# An antibody Fv against a DUF1874 domain-containing protein

The target is a DUF1874 domain-containing protein, and the binder is an antibody Fv.

Target sequence: MKKINDDKINKMPIALFNGTVATTNGIYQISNITIEEAKALIQEHSYISAIGHEATAQAMSDLLGVGVEMNRIQFFQEVGQKAIVLKLNVRPPEGVILTREEIEKVGYSFKLMERLQ

Starting design: VH: EVQLVESGGGLVQPGGSLRLSCAASGFNLRYYEMNWVRQAPGKGLEWVGEIESEIDGSTTHYAESVKGRFTISRDDSKNSLYLQMNSLKTEDTAVYYCARELSKGNNSYTGDARHNPWGQGTTVTVSS VL: DIVMTQTPLSLSVTPGQPASISCKSSQSLLLSYGRNFLNWVLQKPGQSPQRLIYEASNRDSGVPDRFSGSGSGTDFTLKISRVEAEDVGVYYCMQLLDDDTFGQGTKLEIK

Predicted structure:
Amino acid sequence: MKKINDDKINKMPIALFNGTVATTNGIYQISNITIEEAKALIQEHSYISAIGHEATAQAMSDLLGVGVEMNRIQFFQEVGQKAIVLKLNVRPPEGVILTREEIEKVGYSFKLMERLQ
Amino acid sequence: EVQLVESGGGLVQPGGSLRLSCAASGFNLRYYEMNWVRQAPGKGLEWVGEIESEIDGSTTHYAESVKGRFTISRDDSKNSLYLQMNSLKTEDTAVYYCARELSKGNNSYTGDARHNPWGQGTTVTVSS
Amino acid sequence: DIVMTQTPLSLSVTPGQPASISCKSSQSLLLSYGRNFLNWVLQKPGQSPQRLIYEASNRDSGVPDRFSGSGSGTDFTLKISRVEAEDVGVYYCMQLLDDDTFGQGTKLEIK
Repeated sequence: MKKINDDKINKMPIALFNGTVATTNGIYQISNITIEEAKALIQEHSYISAIGHEATAQAMSDLLGVGVEMNRIQFFQEVGQKAIVLKLNVRPPEGVILTREEIEKVGYSFKLMERLQ
Repeated sequence: EVQLVESGGGLVQPGGSLRLSCAASGFNLRYYEMNWVRQAPGKGLEWVGEIESEIDGSTTHYAESVKGRFTISRDDSKNSLYLQMNSLKTEDTAVYYCARELSKGNNSYTGDARHNPWGQGTTVTVSS
Repeated sequence: DIVMTQTPLSLSVTPGQPASISCKSSQSLLLSYGRNFLNWVLQKPGQSPQRLIYEASNRDSGVPDRFSGSGSGTDFTLKISRVEAEDVGVYYCMQLLDDDTFGQGTKLEIK
């Protein structure tokens, strides 16, 4: 049996961000989404981390129930490509890993960022 | 701060059983694909088996040489991976490593401080 | 099963000179969006294995830039532009597309 799920891999991957940064000129739509909407997207698509902060990557991982690594890259969205943006309401100190309870206490929000043009 | 520590190795007779453990810290192991890899004395690396991440269904897969004898499991409350080895043979003598891999839905690998996702290994000797 | 074949199996190099290791897979490891499911792993004497290169060409954190990976599909190469004494050990390629398999290993020694 193949180790890699061809169905997810063949779809355009979703970027994971810790900020709404557009690295490519274009028109972007940014909207709030719920954690349940973010989970649904991750279940349907492969994803690429572009989260440059360890605490935010760990928080995304725990909130969505998937492995998310810190990955310090510039991500250039293609037309039609979605990004899930996680924003923690409090910036944790360097090297701090938040428990799920702590993440809920400090609060968070998710945004969907889609490149339209 | 990602760490994997294997334990439970030892001396066992052919036909015996042994359970290896891999304790993870710095990440939640159920969100990743976890592997067992072994190295017989003086030999190369040999994949033993895997357990897929929770989102990929926690399905296990095994090398042909161990199918039916070895079972991989995960205990989320202890953040630990296990290898149950039954009907051991002398050719199972090896250092056993656990290793982390990204889940199938994750298209990125990180180059950060977690660049060595292997444990230090635990030695299993099967001998009469 | 995907068979991984490494050449050479042993390599003796003068310090400061380049080294090159070939890895061939029995099936293409290339999937959509240009990803190759091939890693390079180094095991230094007396140590556990460590990942050097992931997805054919990406260096792990802390890996010197004298290491580079290239290739696609079925043919992959690991190059060391200038071999140093600390580079001794056994280099393995491994595929992650199907139940993981390793090449036989290439032992690098200093001449």

The site combines the target's N-terminal segment, a strand at Y47–S49 and a loop spanning G65–E69. Initially, VL covers the first, VH CDR-H3 follows the strand, and VH CDR-H1 meets the loop.

Binder residues carry a VH or VL prefix, unprefixed residues belong to the target, and numbering is sequential along each chain. All structures and binding outcomes here are computed, with no experimental measurement behind them. Each round modifies the best design so far, called the template.

## 1. VL L97Y

VL L97Y, in CDR-L3, is predicted to be harmful. Leucine rests against I4, whereas the variant cannot be placed reliably on the target. The larger, more polar tyrosine may fit this aliphatic contact poorly.

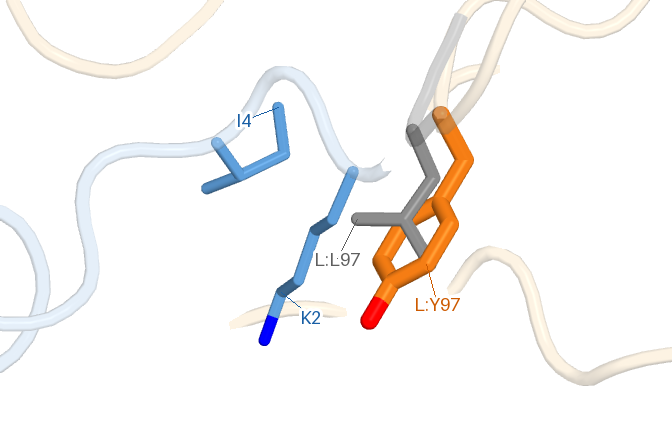
VL L97Y near K2 and I4, with the old side chain gray, the new one orange and target residues blue. In every panel, a dashed line is a polar contact in that particular model; the discussion ignores those that don't recur across predictions.

## 2. VH Y32Q

Predicted affinity decreases sharply with VH Y32Q in CDR-H1. Tyrosine lies against G67 and E69 and hydrogen-bonds to the latter, while the variant has no dependable pose. Glutamine can also donate hydrogen bonds, so the ring's shape and reach probably matter.

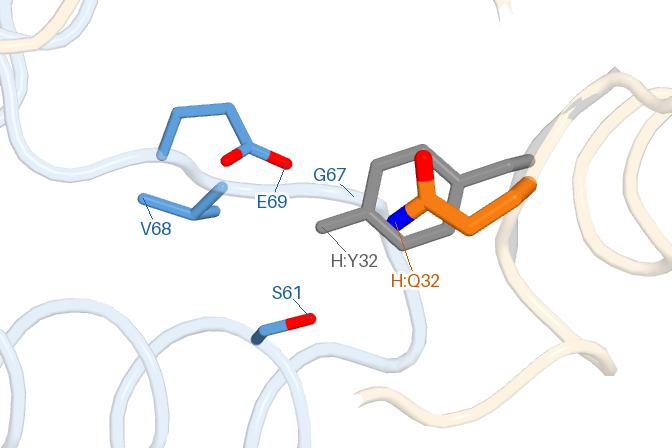
VH Y32Q, overlaid on the template's pose, near S61, G67, V68 and E69.

## 3. VH I55H

With VH I55H in CDR-H2, predicted affinity decreases. Isoleucine contacts Q43 and V66, and its replacement leaves the binding mode uncertain. A polar imidazole is plausibly a poor partner for valine.

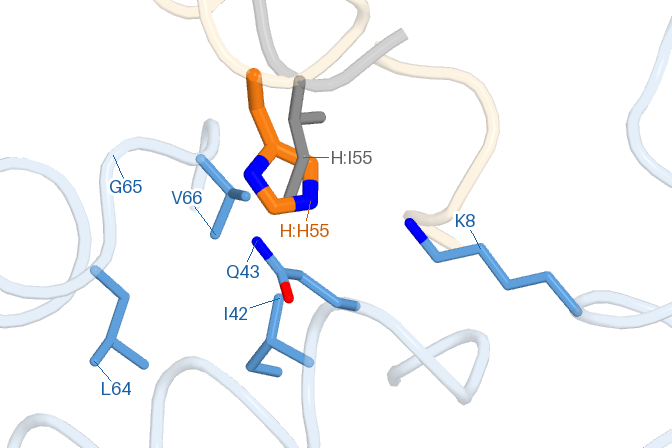
VH I55H beside I42, Q43 and V66.

## 4. VL D100S

VL D100S, in CDR-L3, is predicted to be harmless but brings no gain and is not kept. Aspartate has no lasting contact, while serine meets M1. The pose shifts, however, losing hydrogen bonds to Y47 and G67 and the packing of VH Y32 against E69, which may offset the new contact.

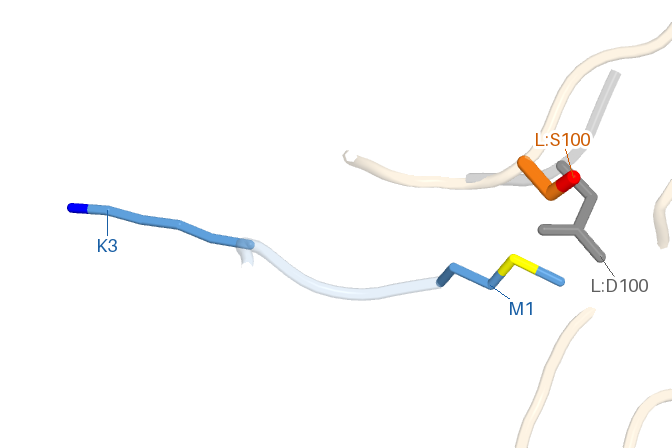
VL D100S near M1 and K3.

## 5. VH K104V

The CDR-H3 replacement VH K104V is predicted to be harmful. Lysine only grazes K2 and I9, and the valine variant has no reliable placement, so the contacts do not explain the loss.

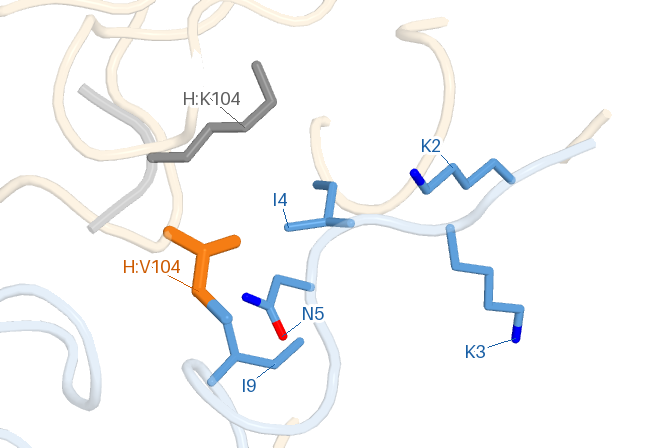
VH K104V near K2, I4 and I9.

## 6. VH G105Y + VH N106G + VH S108G

Predicted affinity increases with VH G105Y + VH N106G + VH S108G, and this CDR-H3 variant becomes the template. Tyrosine keeps glycine's main-chain hydrogen bond with Y47, adds a bond to the N5 backbone, and settles against N5, K8, I9 and S46. The new glycines give up bonds to the G67 and S49 backbones and only skim the strand.

Elsewhere, VH Y31 gains contact with D62, and VH H115 with E69. The added aromatic surface may outweigh the losses, but this round alone cannot assign credit.

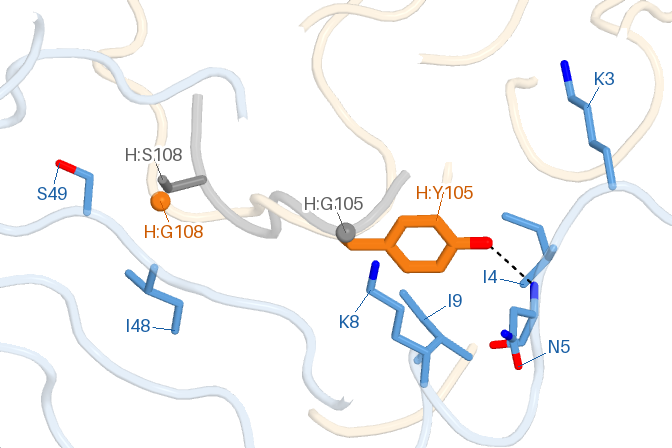
VH G105Y and VH S108G with N5, K8, I9, I48 and S49.

## 7. VH N107R + VH Y109I + VL Y33Q

VH N107R + VH Y109I + VL Y33Q leaves predicted affinity essentially unchanged, and the template stands. Arginine retains the Y47 and I48 contacts and adds main-chain pairing with S49, while isoleucine loses a backbone bond to N71. In CDR-L1, glutamine only brushes the K11–P13 stretch where tyrosine packs and hydrogen-bonds. Bonds to E69 also disappear, so gains and losses may cancel.

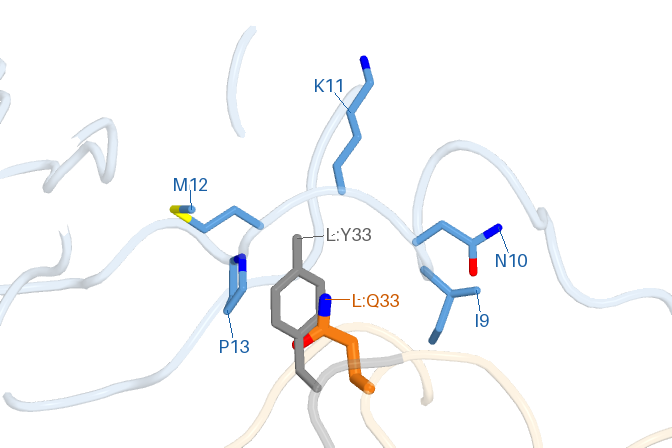
VL Y33Q beside the target's I9–P13 segment.

## 8. VH G108S

VH G108S is predicted to be harmless, without benefit, and is not carried forward. Glycine lightly touches the strand and N71, and serine finds no stable partner. Neighbouring VH Y109 gains contact with I48, to little apparent effect.

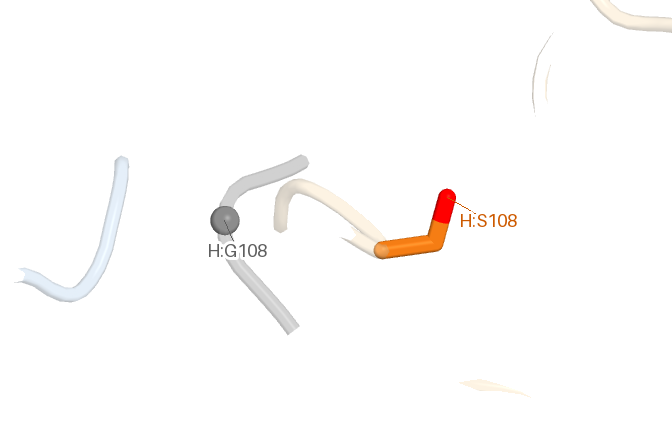
VH G108S, with the old binder overlaid on the new pose and no target residue close enough to draw.

## 9. VH G106N

VH G106N is predicted to be helpful and enters the template. Asparagine lies against Y47, which glycine scarcely reaches, while VH N107 gains contact with P13 and VL L31 with I4. Some interactions with G67 and E69 are lost, suggesting that closer packing along the strand is worth more.

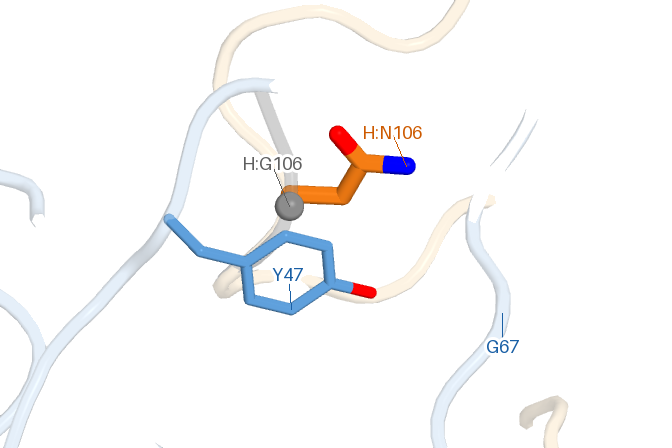
VH G106N beside Y47 and G67.

## 10. VH G108S

On this template, VH G108S increases predicted affinity and is kept. Where glycine makes only glancing contact, serine hydrogen-bonds to the S49 backbone. VH N107 also gains a bond to the Y47 backbone, although E69 loses its salt bridge with VH R100 and its contact with VH Y109.

The same replacement is neutral in round 8, whose template differs only at VH position 106. Asparagine there, being less flexible than glycine, may hold the loop where the serine can reach its partner.

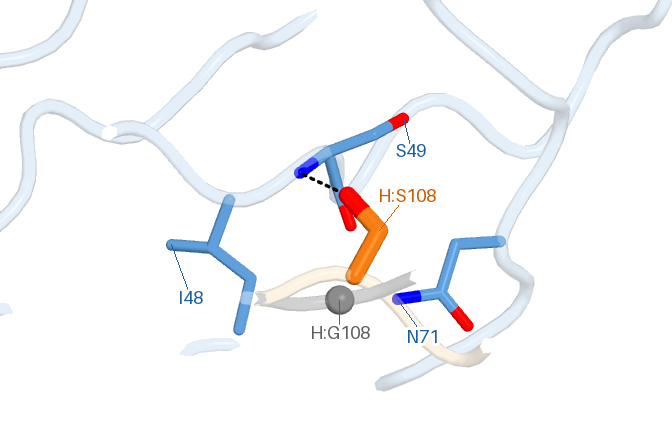
VH G108S near I48, S49 and N71.

## 11. VH L102Y + VH K104F + VL D99I

VH L102Y + VH K104F + VL D99I is predicted to be very harmful. Tyrosine loses leucine's contact with E69, phenylalanine keeps lysine's contact with I4 and adds I9, and VL position 99 remains unengaged. VH Y105 no longer rests on S46, although the VH R100 salt bridge returns. The extra rings may distort CDR-H3, but no single replacement can be blamed.

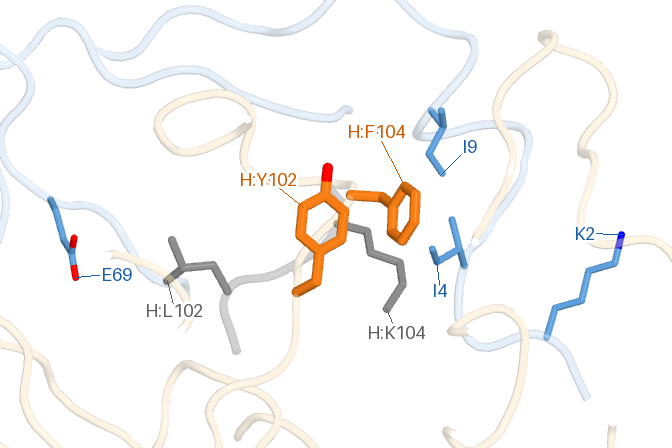
VH L102Y and VH K104F with K2, I4, I9 and E69.

## 12. VH I55Q + VH K104H + VL Y33K

Predicted affinity decreases steeply with VH I55Q + VH K104H + VL Y33K. In the template, VH I55 meets I42, Q43 and V66, VH K104 meets I4, and VL Y33 engages N10 and P13. The variant yields no trustworthy pose, perhaps because separate packing sites weaken at once.

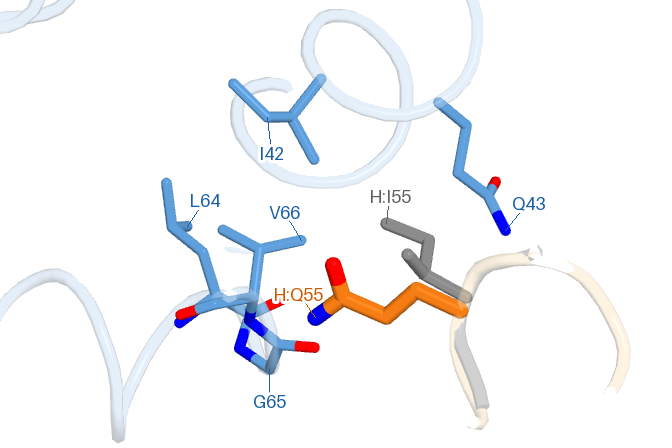
VH I55Q, overlaid on the template's pose, near I42, Q43 and V66.

## 13. VH Y105W

VH Y105W is predicted to be strongly harmful. Tryptophan preserves tyrosine's packing partners and main-chain bond with Y47, and adds packing against I4 and Y47, but the hydrogen bond to the N5 backbone disappears. This spot appears to favor the shape and hydroxyl of a phenol over additional aromatic surface.

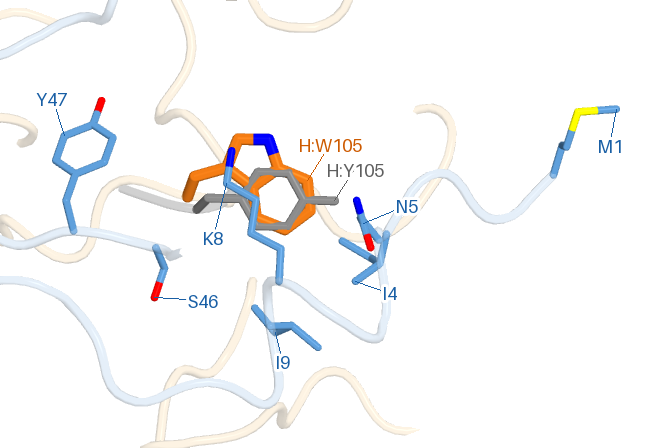
VH Y105W among I4, N5, K8, I9, S46 and Y47.

## 14. VH N106G + VH S108Y + VL Y33N

A large decrease in predicted affinity follows VH N106G + VH S108Y + VL Y33N. The original residues hydrogen-bond to E69, the S49 backbone and the N10 backbone, respectively, while the variant's placement is unresolved. A looser loop and a bulky ring beside the strand could both contribute.

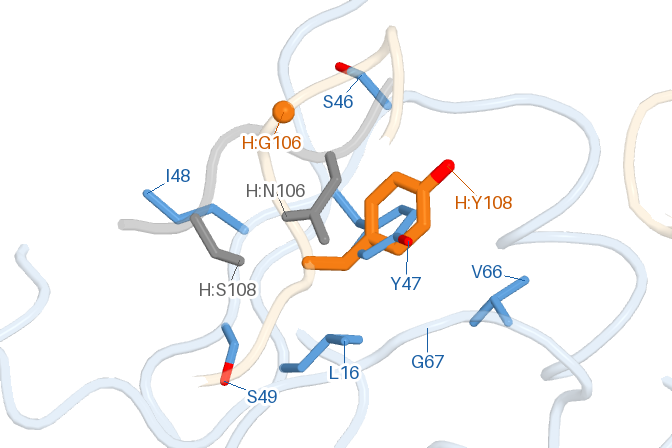
VH N106G and VH S108Y, overlaid on the template's pose, near Y47, I48, S49 and G67.

## 15. VH N106P

VH N106P decreases predicted affinity greatly. Asparagine contacts Y47 and hydrogen-bonds to E69, and proline does neither. The bonds from VH N107 to Y47 and from VH S108 to S49 also vanish, suggesting that proline's constrained backbone pulls the loop out of register with the strand.

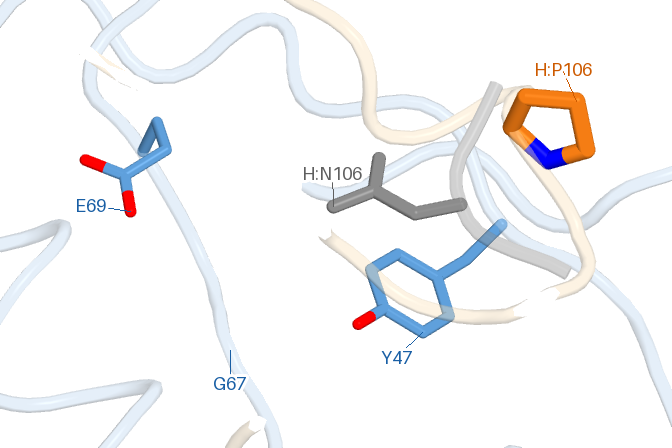
VH N106P near Y47, G67 and E69.

## 16. VL R35A

In CDR-L1, VL R35A is predicted to be very harmful. Arginine only grazes I9, and alanine makes no lasting contact. Yet VH Y105 loses packing against N5, VH N106 its bond to E69, and VH N107 a bond to Y47. The arginine may therefore act indirectly, by supporting CDR-H3.

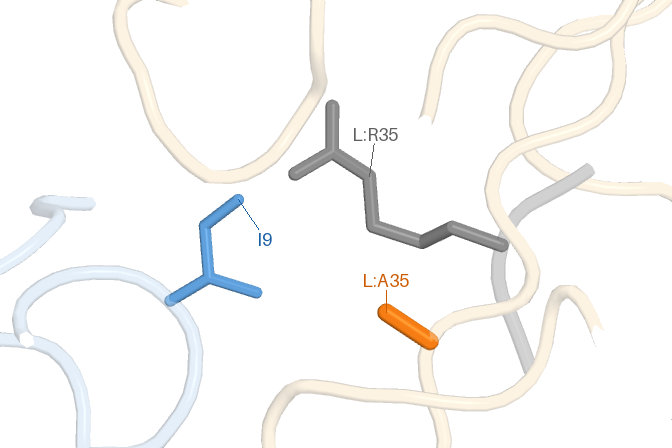
VL R35A near I9.

## 17. VH K104Y + VH N106S + VL D100G

With VH K104Y + VH N106S + VL D100G, predicted affinity decreases sharply. Tyrosine gives up lysine's contact with I4 and merely brushes I9. Serine still meets Y47 but lacks asparagine's bond to E69, and VL position 100 has no steady partner before or after. Either VH loss could matter, as could glycine's flexibility.

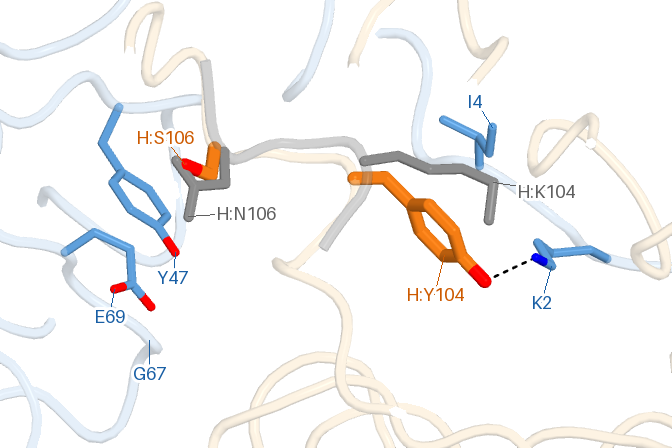
VH K104Y and VH N106S with K2, I4, Y47, G67 and E69.

## What the target asks of a binder

The best design is the template from round 10: VH: EVQLVESGGGLVQPGGSLRLSCAASGFNLRYYEMNWVRQAPGKGLEWVGEIESEIDGSTTHYAESVKGRFTISRDDSKNSLYLQMNSLKTEDTAVYYCARELSKYNNSYTGDARHNPWGQGTTVTVSS VL: DIVMTQTPLSLSVTPGQPASISCKSSQSLLLSYGRNFLNWVLQKPGQSPQRLIYEASNRDSGVPDRFSGSGSGTDFTLKISRVEAEDVGVYYCMQLLDDDTFGQGTKLEIK

Because VH N106 and VH S108 are restored, it differs from the start only by VH G105Y. This isolates the tyrosine as the source of a large increase in predicted affinity. The interface is modelled with moderate confidence.

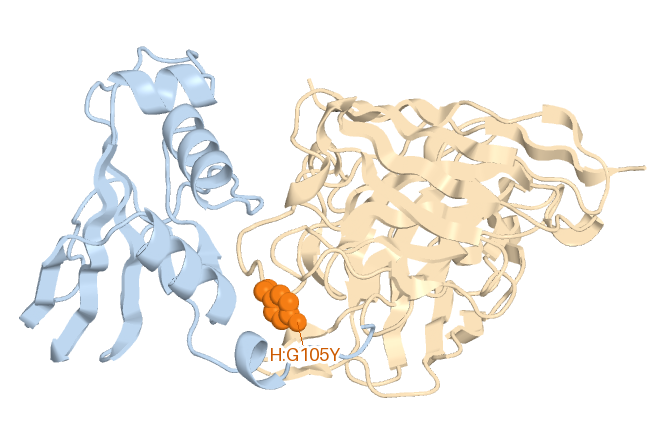
The final complex, with the target pale blue, the binder pale orange and the VH G105Y side chain as orange spheres.

The predictions favor a CDR-H3 that pairs with the Y47–S49 strand while reaching the N-terminal segment. VH Y105 links these regions, with a ring for packing and a hydrogen bond to N5. Compact polar residues follow it: VH N106 against Y47, and VH S108, whose benefit appears to depend on that asparagine. Between them, VH position 107 pairs through its main chain and accepts arginine in the combination tested.

Around this core, the predictions favor aromatic VH Y32 beside G67 and E69, aliphatic VH I55 beside V66, and retention of VL L97, VH K104 and VL R35, despite their modest contacts. They disfavor tryptophan at VH position 105, proline at VH position 106 and the polar replacements tried at VH position 55. The VH R100 salt bridge to E69 is a poor guide, since it returns in several variants with much lower predicted affinity. Preserving the fit of VH Y105 and the hydrogen bonds along the strand appears to count for more.